The target was a DUF952 domain-containing protein from an Actinomycetes bacterium.

Target sequence: MAVVLHLMPAAAWSALADGEPITNASLDTEGFIHCTDEPRVMLLVANAFYTSLPGAFIVARVDTDRLTSRCVWEAPAHISDTGQALAPQFPHVYGPIDRVAVIGTQAMVRDETGAFVGYESVAK

Starting minibinder sequence: QPEYFYDKEERELNREIRREAKEVRKENGLSEGTLMHMSPKQRERFLVQMVRRLKKIMERREREKR

In silico complex, binder last:
Amino acid sequence: MAVVLHLMPAAAWSALADGEPITNASLDTEGFIHCTDEPRVMLLVANAFYTSLPGAFIVARVDTDRLTSRCVWEAPAHISDTGQALAPQFPHVYGPIDRVAVIGTQAMVRDETGAFVGYESVAK
Amino acid sequence: QPEYFYDKEERELNREIRREAKEVRKENGLSEGTLMHMSPKQRERFLVQMVRRLKKIMERREREKR
Repeated sequence: MAVVLHLMPAAAWSALADGEPITNASLDTEGFIHCTDEPRVMLLVANAFYTSLPGAFIVARVDTDRLTSRCVWEAPAHISDTGQALAPQFPHVYGPIDRVAVIGTQAMVRDETGAFVGYESVAK
Repeated sequence: QPEYFYDKEERELNREIRREAKEVRKENGLSEGTLMHMSPKQRERFLVQMVRRLKKIMERREREKR
């Protein structure tokens, strides 16, 4: 069993109807939903791309054994190979994330400038 | 209280992570919120840059614990 992490606005999570799966625009443009399997990488992603967006964000913890969509760890297609042995792989979910696969959520903590400084108390 | 705030080592690491993310954006001439304007290829490239920086941070911290 592997657990992967998906970052999304808290408002979007709260807006899901009962049983409604998580989707993302990336399904239409890339064919998969971006995830990571490391909380530190997620914090890095949040601070690289999301600090200007207002509001709260959550991380959905996804049990890949409960997905009906394929989850594949893939290296980005565009990595030049100067660091070939160290190319990172990221979990990509090829389809919606089943609601039953979401085994928990954890809120991210932001400071006054919008920076992400960590995660709220443990929700496994 | 967030678990993050009680572990000094983890708080320091998260500060370094935040600084590196900001620097990667600056090095690539990006303003905040530009993710929605980047192609999938550009986003993947920036993510790889950030993960490599995180790995360097973690490697340095492991050496310093010795």

All structures and binding effects described here are computed estimates, which only experiments could confirm.

The first trial combined E32H, L35F, K41H and K55L, and the variant was predicted to bind less strongly than the starting design, which remained the working design. The binder's Glu32 and Leu35, in helix 2, had rested on target Ser52 and on Phe49 and Tyr50, respectively. In helix 3, Lys41 had lain against target His78 and Lys55 had grazed Leu86. The variant could not be placed reliably on the target, and no single change could be blamed.

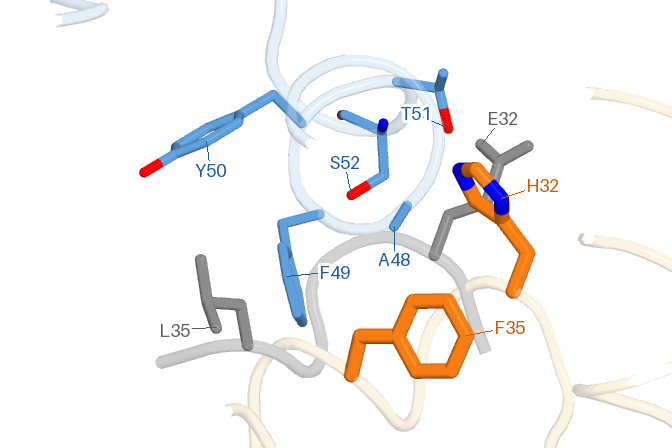
L35F and E32H near target Phe49, Tyr50 and Ser52, with old side chains gray, new ones orange and target residues blue. Each close-up shows one of several predicted models, with close polar atoms joined by dashes; the text goes by what most predictions agree on, which may be fewer bonds.

With Y4K, predicted affinity stayed about level with that of the working design, and the change was not kept. Tyr4, in the binder's N-terminal loop, had only brushed target Tyr119, and lysine found no lasting partner. There was apparently little to lose.

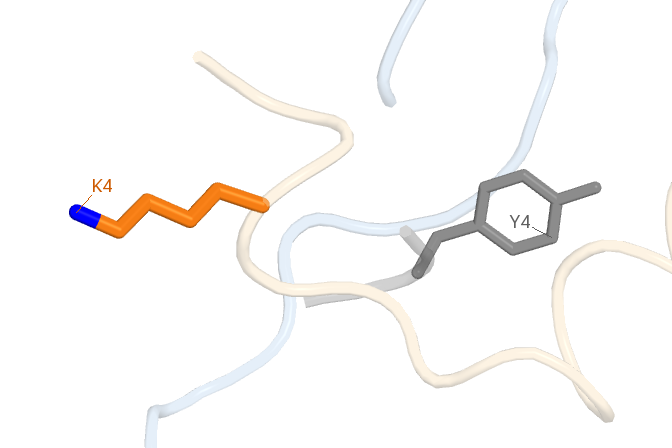
Y4K, with the old binder laid onto the new pose and no target residue near enough to draw.

When L13V and A21V were set against the working design, the predicted advantage went to the variant, and both were kept. In helix 1, the shorter Val13 made less contact with target Arg40, and Val21 only grazed target Asn47 and Ala48, where alanine had packed. These lighter contacts did not explain the gain, though a new hydrogen bond from binder Glu44 to target His78 may have contributed.

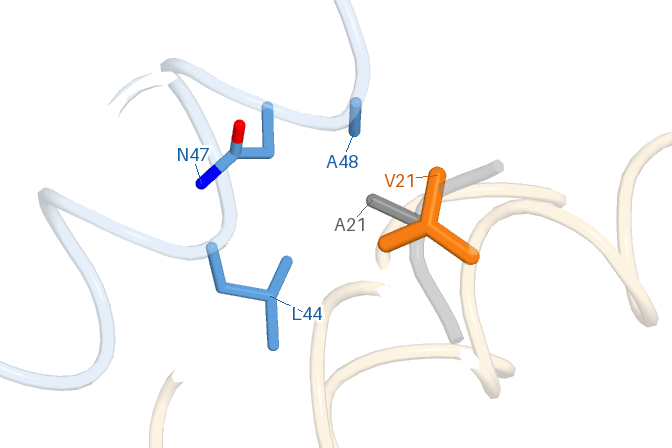
A21V beside target Leu44, Asn47 and Ala48.

Together, L30V, R43M and V48A made the design a poorer binder in the prediction, and were dropped. The binder's loop residue Leu30 had made no regular contact. In helix 3, Arg43 had formed a salt bridge with target Glu30 and packed against Phe49, while Val48 had met target Pro76 and Pro88. No dependable pose emerged. Methionine cannot form that salt bridge and alanine offers less surface, so either might have mattered.

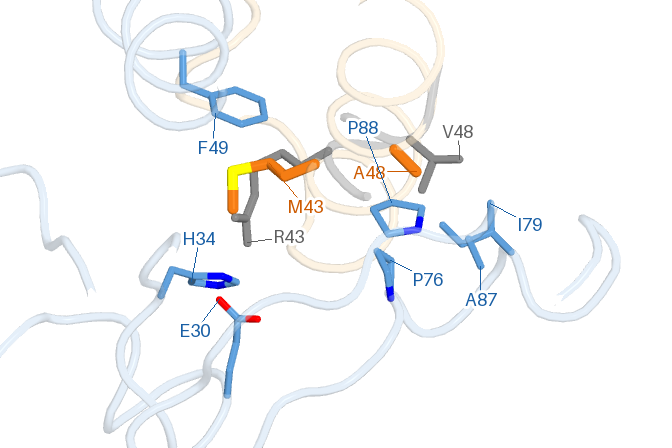
V48A and R43M near target Glu30, Phe49, Pro76 and Pro88.

The next trial joined L30V and R43M with P40D, and the computed hold on the target was again looser, so the working design stood. Pro40, at the start of the binder's helix 3, had lightly touched target Glu30 and His78. This variant also lacked a reliable pose. Suspicion fell on the replacement of Arg43, since it was common to both trials and, unlike L30V, removed a residue that engaged the target.

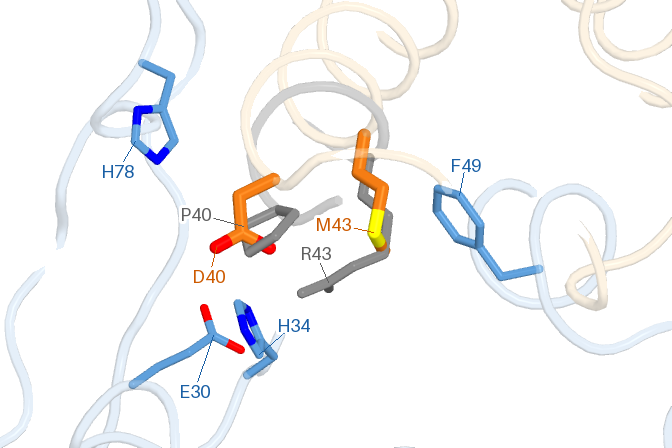
R43M and P40D near target Glu30, His34, Phe49 and His78.

A variant carrying E3Y, L30V, E32D and P40D was predicted to bind more strongly, and became the working design. In the binder's N-terminal loop, Tyr3 reached target Val122 where glutamate had found no partner, and Tyr6 settled against target Leu43 and Tyr119. Asp32 packed on target Ser52, whereas Glu32 had by then only skimmed Thr51. Val30 stayed out of contact.

The gain came even though binder Asp40 lay against the like-charged target Glu30, and Arg43 lost its salt bridge to that residue. L30V and P40D were thus tolerable in this setting, which pointed further to R43M in the earlier losses, although the bridge itself seemed dispensable.

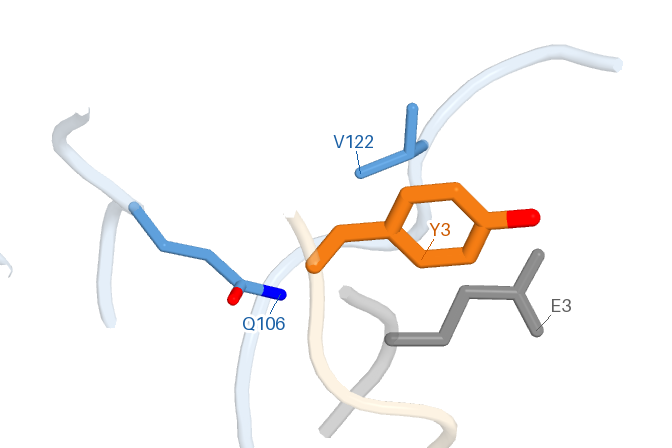
E3Y beside target Gln106 and Val122.

With E9S, predicted affinity sank below that of the working design, and the change was discarded. Glu9, in helix 1, had just reached target Arg40, while serine made no stable contact, and binder Tyr6 came away from target Leu43. Even a peripheral negative charge may have helped near the arginine; serine also favors a helix less than glutamate does.

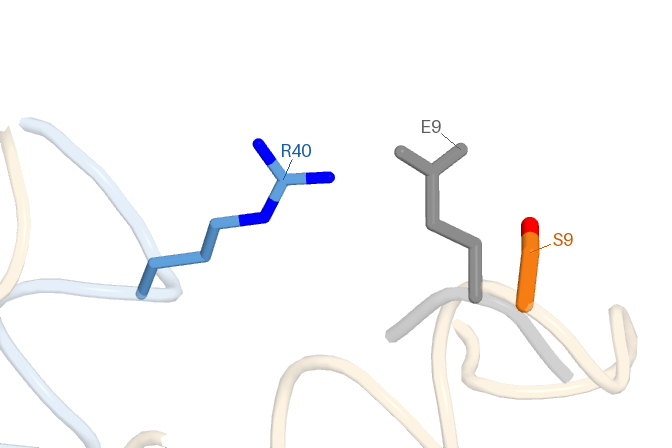
E9S near target Arg40.

For E44F against the working design, the predicted advantage lay heavily with the working design, which was retained. Despite sitting near the like charge of target Glu30, the binder's Glu44 in helix 3 had packed on target Pro76 and His78 and hydrogen-bonded to the His78 backbone. Phenylalanine packed on target His34, Pro76 and Ala77 but could not make that bond. Binder Arg25 gained a hydrogen bond to the backbone of target Asn47, but Tyr6, Arg18 and Asp32 all lost packing. The site appeared to need a polar group more than added bulk.

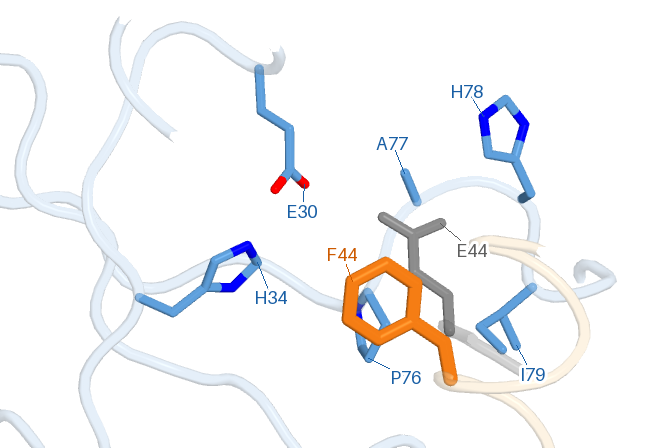
E44F among target Glu30, His34, Pro76 and His78.

G33E and M58V together yielded a better predicted binder, and both were carried forward. Position 33, in helix 2, had no steady contact before or after, and Val58, in helix 3, packed on target Arg40 as methionine had. Binder Val13 now packed on Arg40 too, while Arg25 lost its hydrogen bond to the backbone of target Ala48. Replacing a flexible glycine may have steadied helix 2, but the contacts offered no clear explanation.

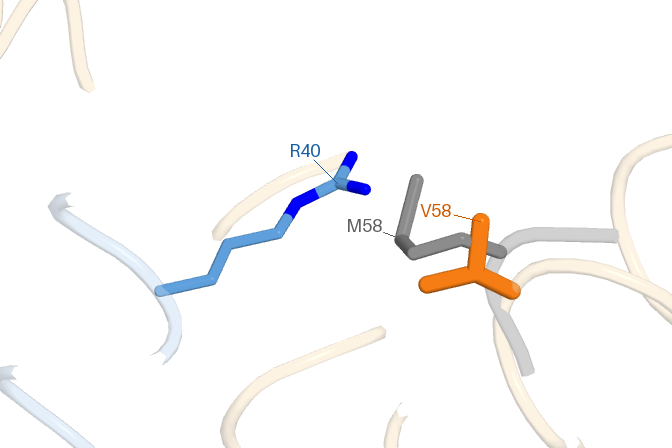
M58V beside target Arg40.

R43F, L54I and K55Q, all in helix 3, were tried next; the predicted hold was far looser, and none was kept. Binder Arg43 had lain on target Phe49, Leu54 had fitted against target Arg40, Val41 and Leu44, and Lys55 had grazed target Pro88. No trustworthy pose was found. Once more a loss accompanied the removal of Arg43, though isoleucine, which branches closer to the backbone, might also have fitted poorly in the leucine's place.

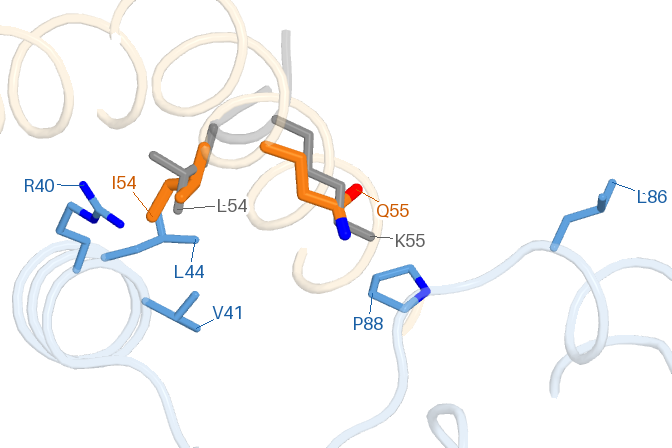
L54I and K55Q near target Arg40, Val41, Leu44 and Pro88.

The variant with E10K, K41N and E44R was computed to bind much less strongly, leaving the working design unchanged. Binder Glu10, in helix 1, had formed a salt bridge with target Arg40. Lys41 and Glu44 had both packed on target His78, with Glu44 also hydrogen-bonding to it. The variant's placement was uncertain, but the two charge reversals were plausible causes: lysine would be expected to repel Arg40, and arginine cannot accept hydrogen bonds as glutamate does.

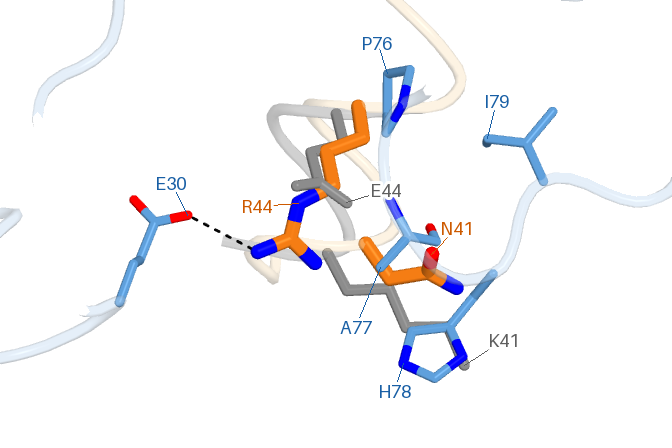
E44R and K41N near target Glu30, Pro76 and His78.

With F46V, predicted affinity rose above that of the working design, and the change was adopted. Phe46, in helix 3, had packed on target Ala48 and Phe49, whereas valine made no persistent contact. However, binder Leu47 now reached target Val45, Met50 reached target Ala48, and Arg25 regained its bond to the Ala48 backbone, although Glu44 lost its bond to target His78. Removing the ring may have let its neighbors seat more closely on the target helix.

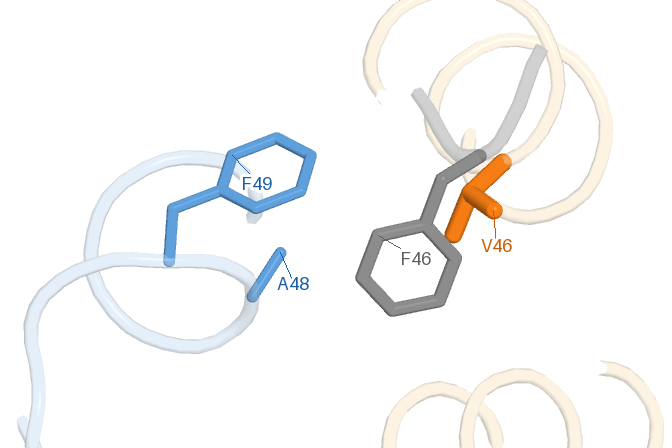
F46V beside target Ala48 and Phe49.

Between the working design and a variant with Q1L and V13D, the prediction strongly favored the working design, which stayed. Binder Gln1 had touched target Ile103, a contact that leucine lost. Asp13 turned the packing on target Arg40 into a salt bridge, but the pose shifted. Binder Phe5 and Asn14 gained contacts, while Tyr6 lost its packing on target Leu43 and Val117 and its hydrogen bond to the Val117 backbone. The new charge pair evidently did not make up for the other effects.

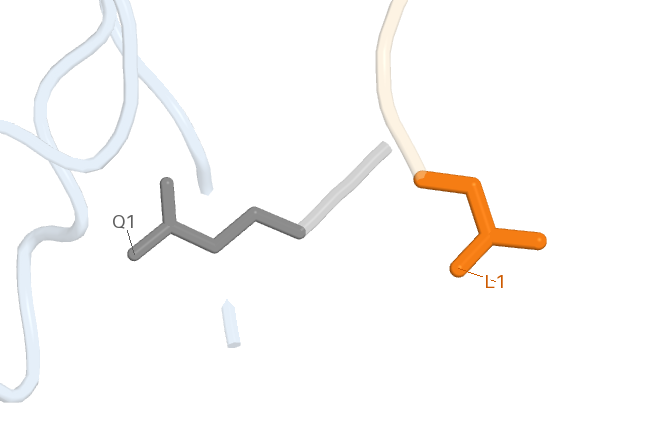
Q1L, with the old binder laid onto the new pose and no target residue near enough to draw.

V13L with V48D produced a poorer predicted binder, and the pair was set aside. Binder Leu13 packed on target Arg40 as valine had, and Asp48 kept valine's neighbors, target Pro76, Ile79 and Pro88. A carboxylate among these nonpolar residues would probably give up water without gaining a partner. Binder Tyr6 also lost its contacts with target Leu43 and Val117 again, and the two changes could not be judged separately.

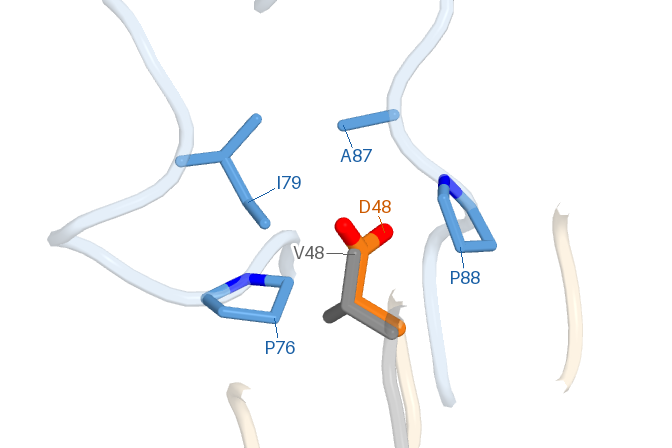
V48D among target Pro76, Ile79, Ala87 and Pro88.

Another trial combined Y3E, K41G and V48A; the computed hold was tighter, and the variant became the working design. The restored Glu3 hydrogen-bonded to target Ser121, replacing tyrosine's packing on Val122. Gly41 gave up lysine's contact with target His78 and formed a backbone hydrogen bond to target Glu30. Ala48 lay on target Pro88 and Phe90, rather than Pro76, Ile79 and Pro88.

Binder Asp40 stopped packing on target Glu30 and bonded to Asn24, and binder Asn14 engaged target Leu43 and Asn47, while Val13 lost its packing on target Arg40. The smaller side chains may have let helix 3 settle better. V48A, previously part of a losing combination, was at least acceptable here.

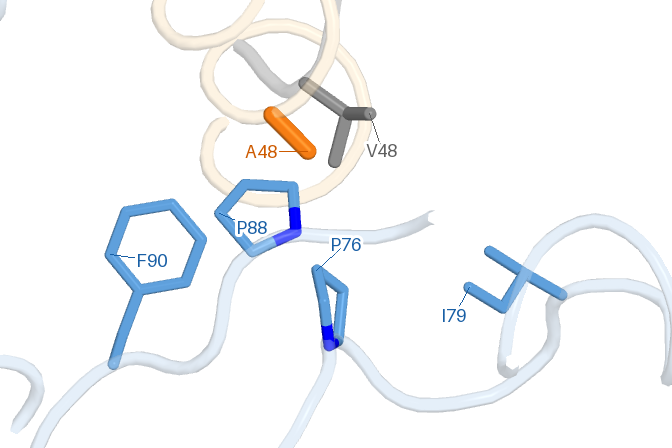
V48A among target Pro76, Ile79, Pro88 and Phe90.

The variant with Y4L and R45Y was expected to bind about as strongly as the working design, and was not adopted. Binder Tyr4 had packed on target Pro39 and Tyr119, with a backbone hydrogen bond to Gln106; leucine packed on Gln106 and Tyr119. In helix 3, Arg45 had spanned target Pro76, His78 and Ile79 and bonded to the Ala77 backbone, whereas tyrosine met only Ile79. New packing of binder Ala48 on target Pro76 and of Arg52 on target Pro88 may have offset those losses.

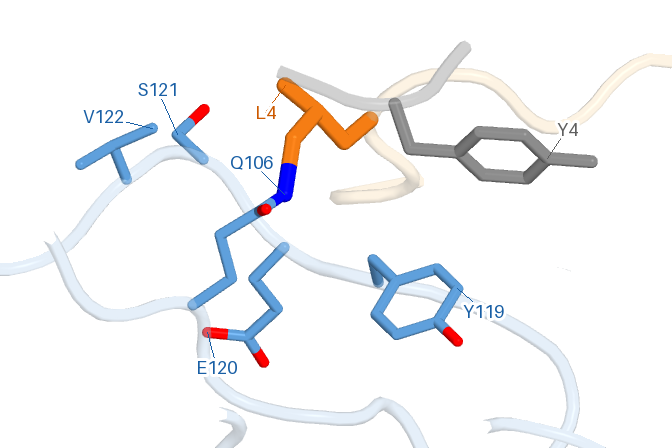
Y4L near target Gln106 and Tyr119, with the old binder laid onto the new pose.

The best design overall was therefore the one reached with Y3E, K41G and V48A. It was predicted to bind far better than the start, through a confidently modelled interface.

Final sequence: QPEYFYDKEEREVNREIRREVKEVRKENGVSDETLMHMSDGQRERVLAQMVRRLKKIVERREREKR

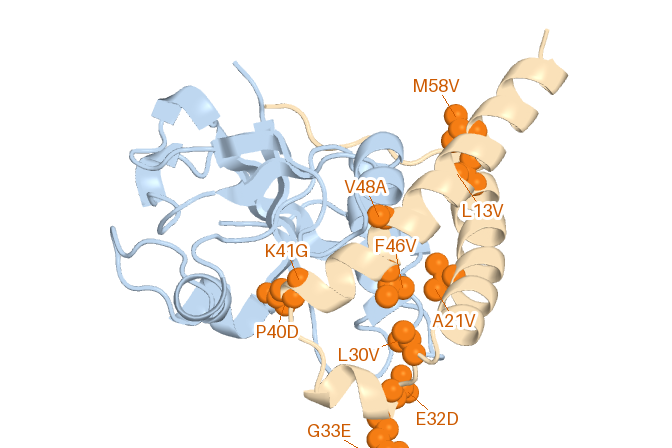
The final complex, with the target pale blue, the binder pale orange and side chains differing from the start shown as orange spheres.

The predictions favored a nonpolar core, with binder Ile17, Leu35, Leu47, Met50, Val51 and Leu54 covering target Val41, Leu44, Val45, Ala48, Phe49 and Phe90, though most of these binder positions were never varied. Beside this core, they favored valine over phenylalanine at binder position 46, and a small nonpolar residue at 48, facing target Pro88.

Around the core, they favored binder Glu9 and Glu10 near target Arg40, and Glu44, which finally hydrogen-bonded to target His34 and His92. The best design also kept Arg43 on target Phe49, paired binder Asp40 and Gly41 with target Asn24 and Glu30, and rested binder Tyr6 on target Leu43 and Val117. Binder position 4 was more forgiving.

The predictions argued most directly against an aromatic ring at binder position 44 and serine at 9. On evidence from combined changes, they also disfavored positive charge at 10 or 44, aspartate at 13 or 48, and hydrophobic replacements for Arg43.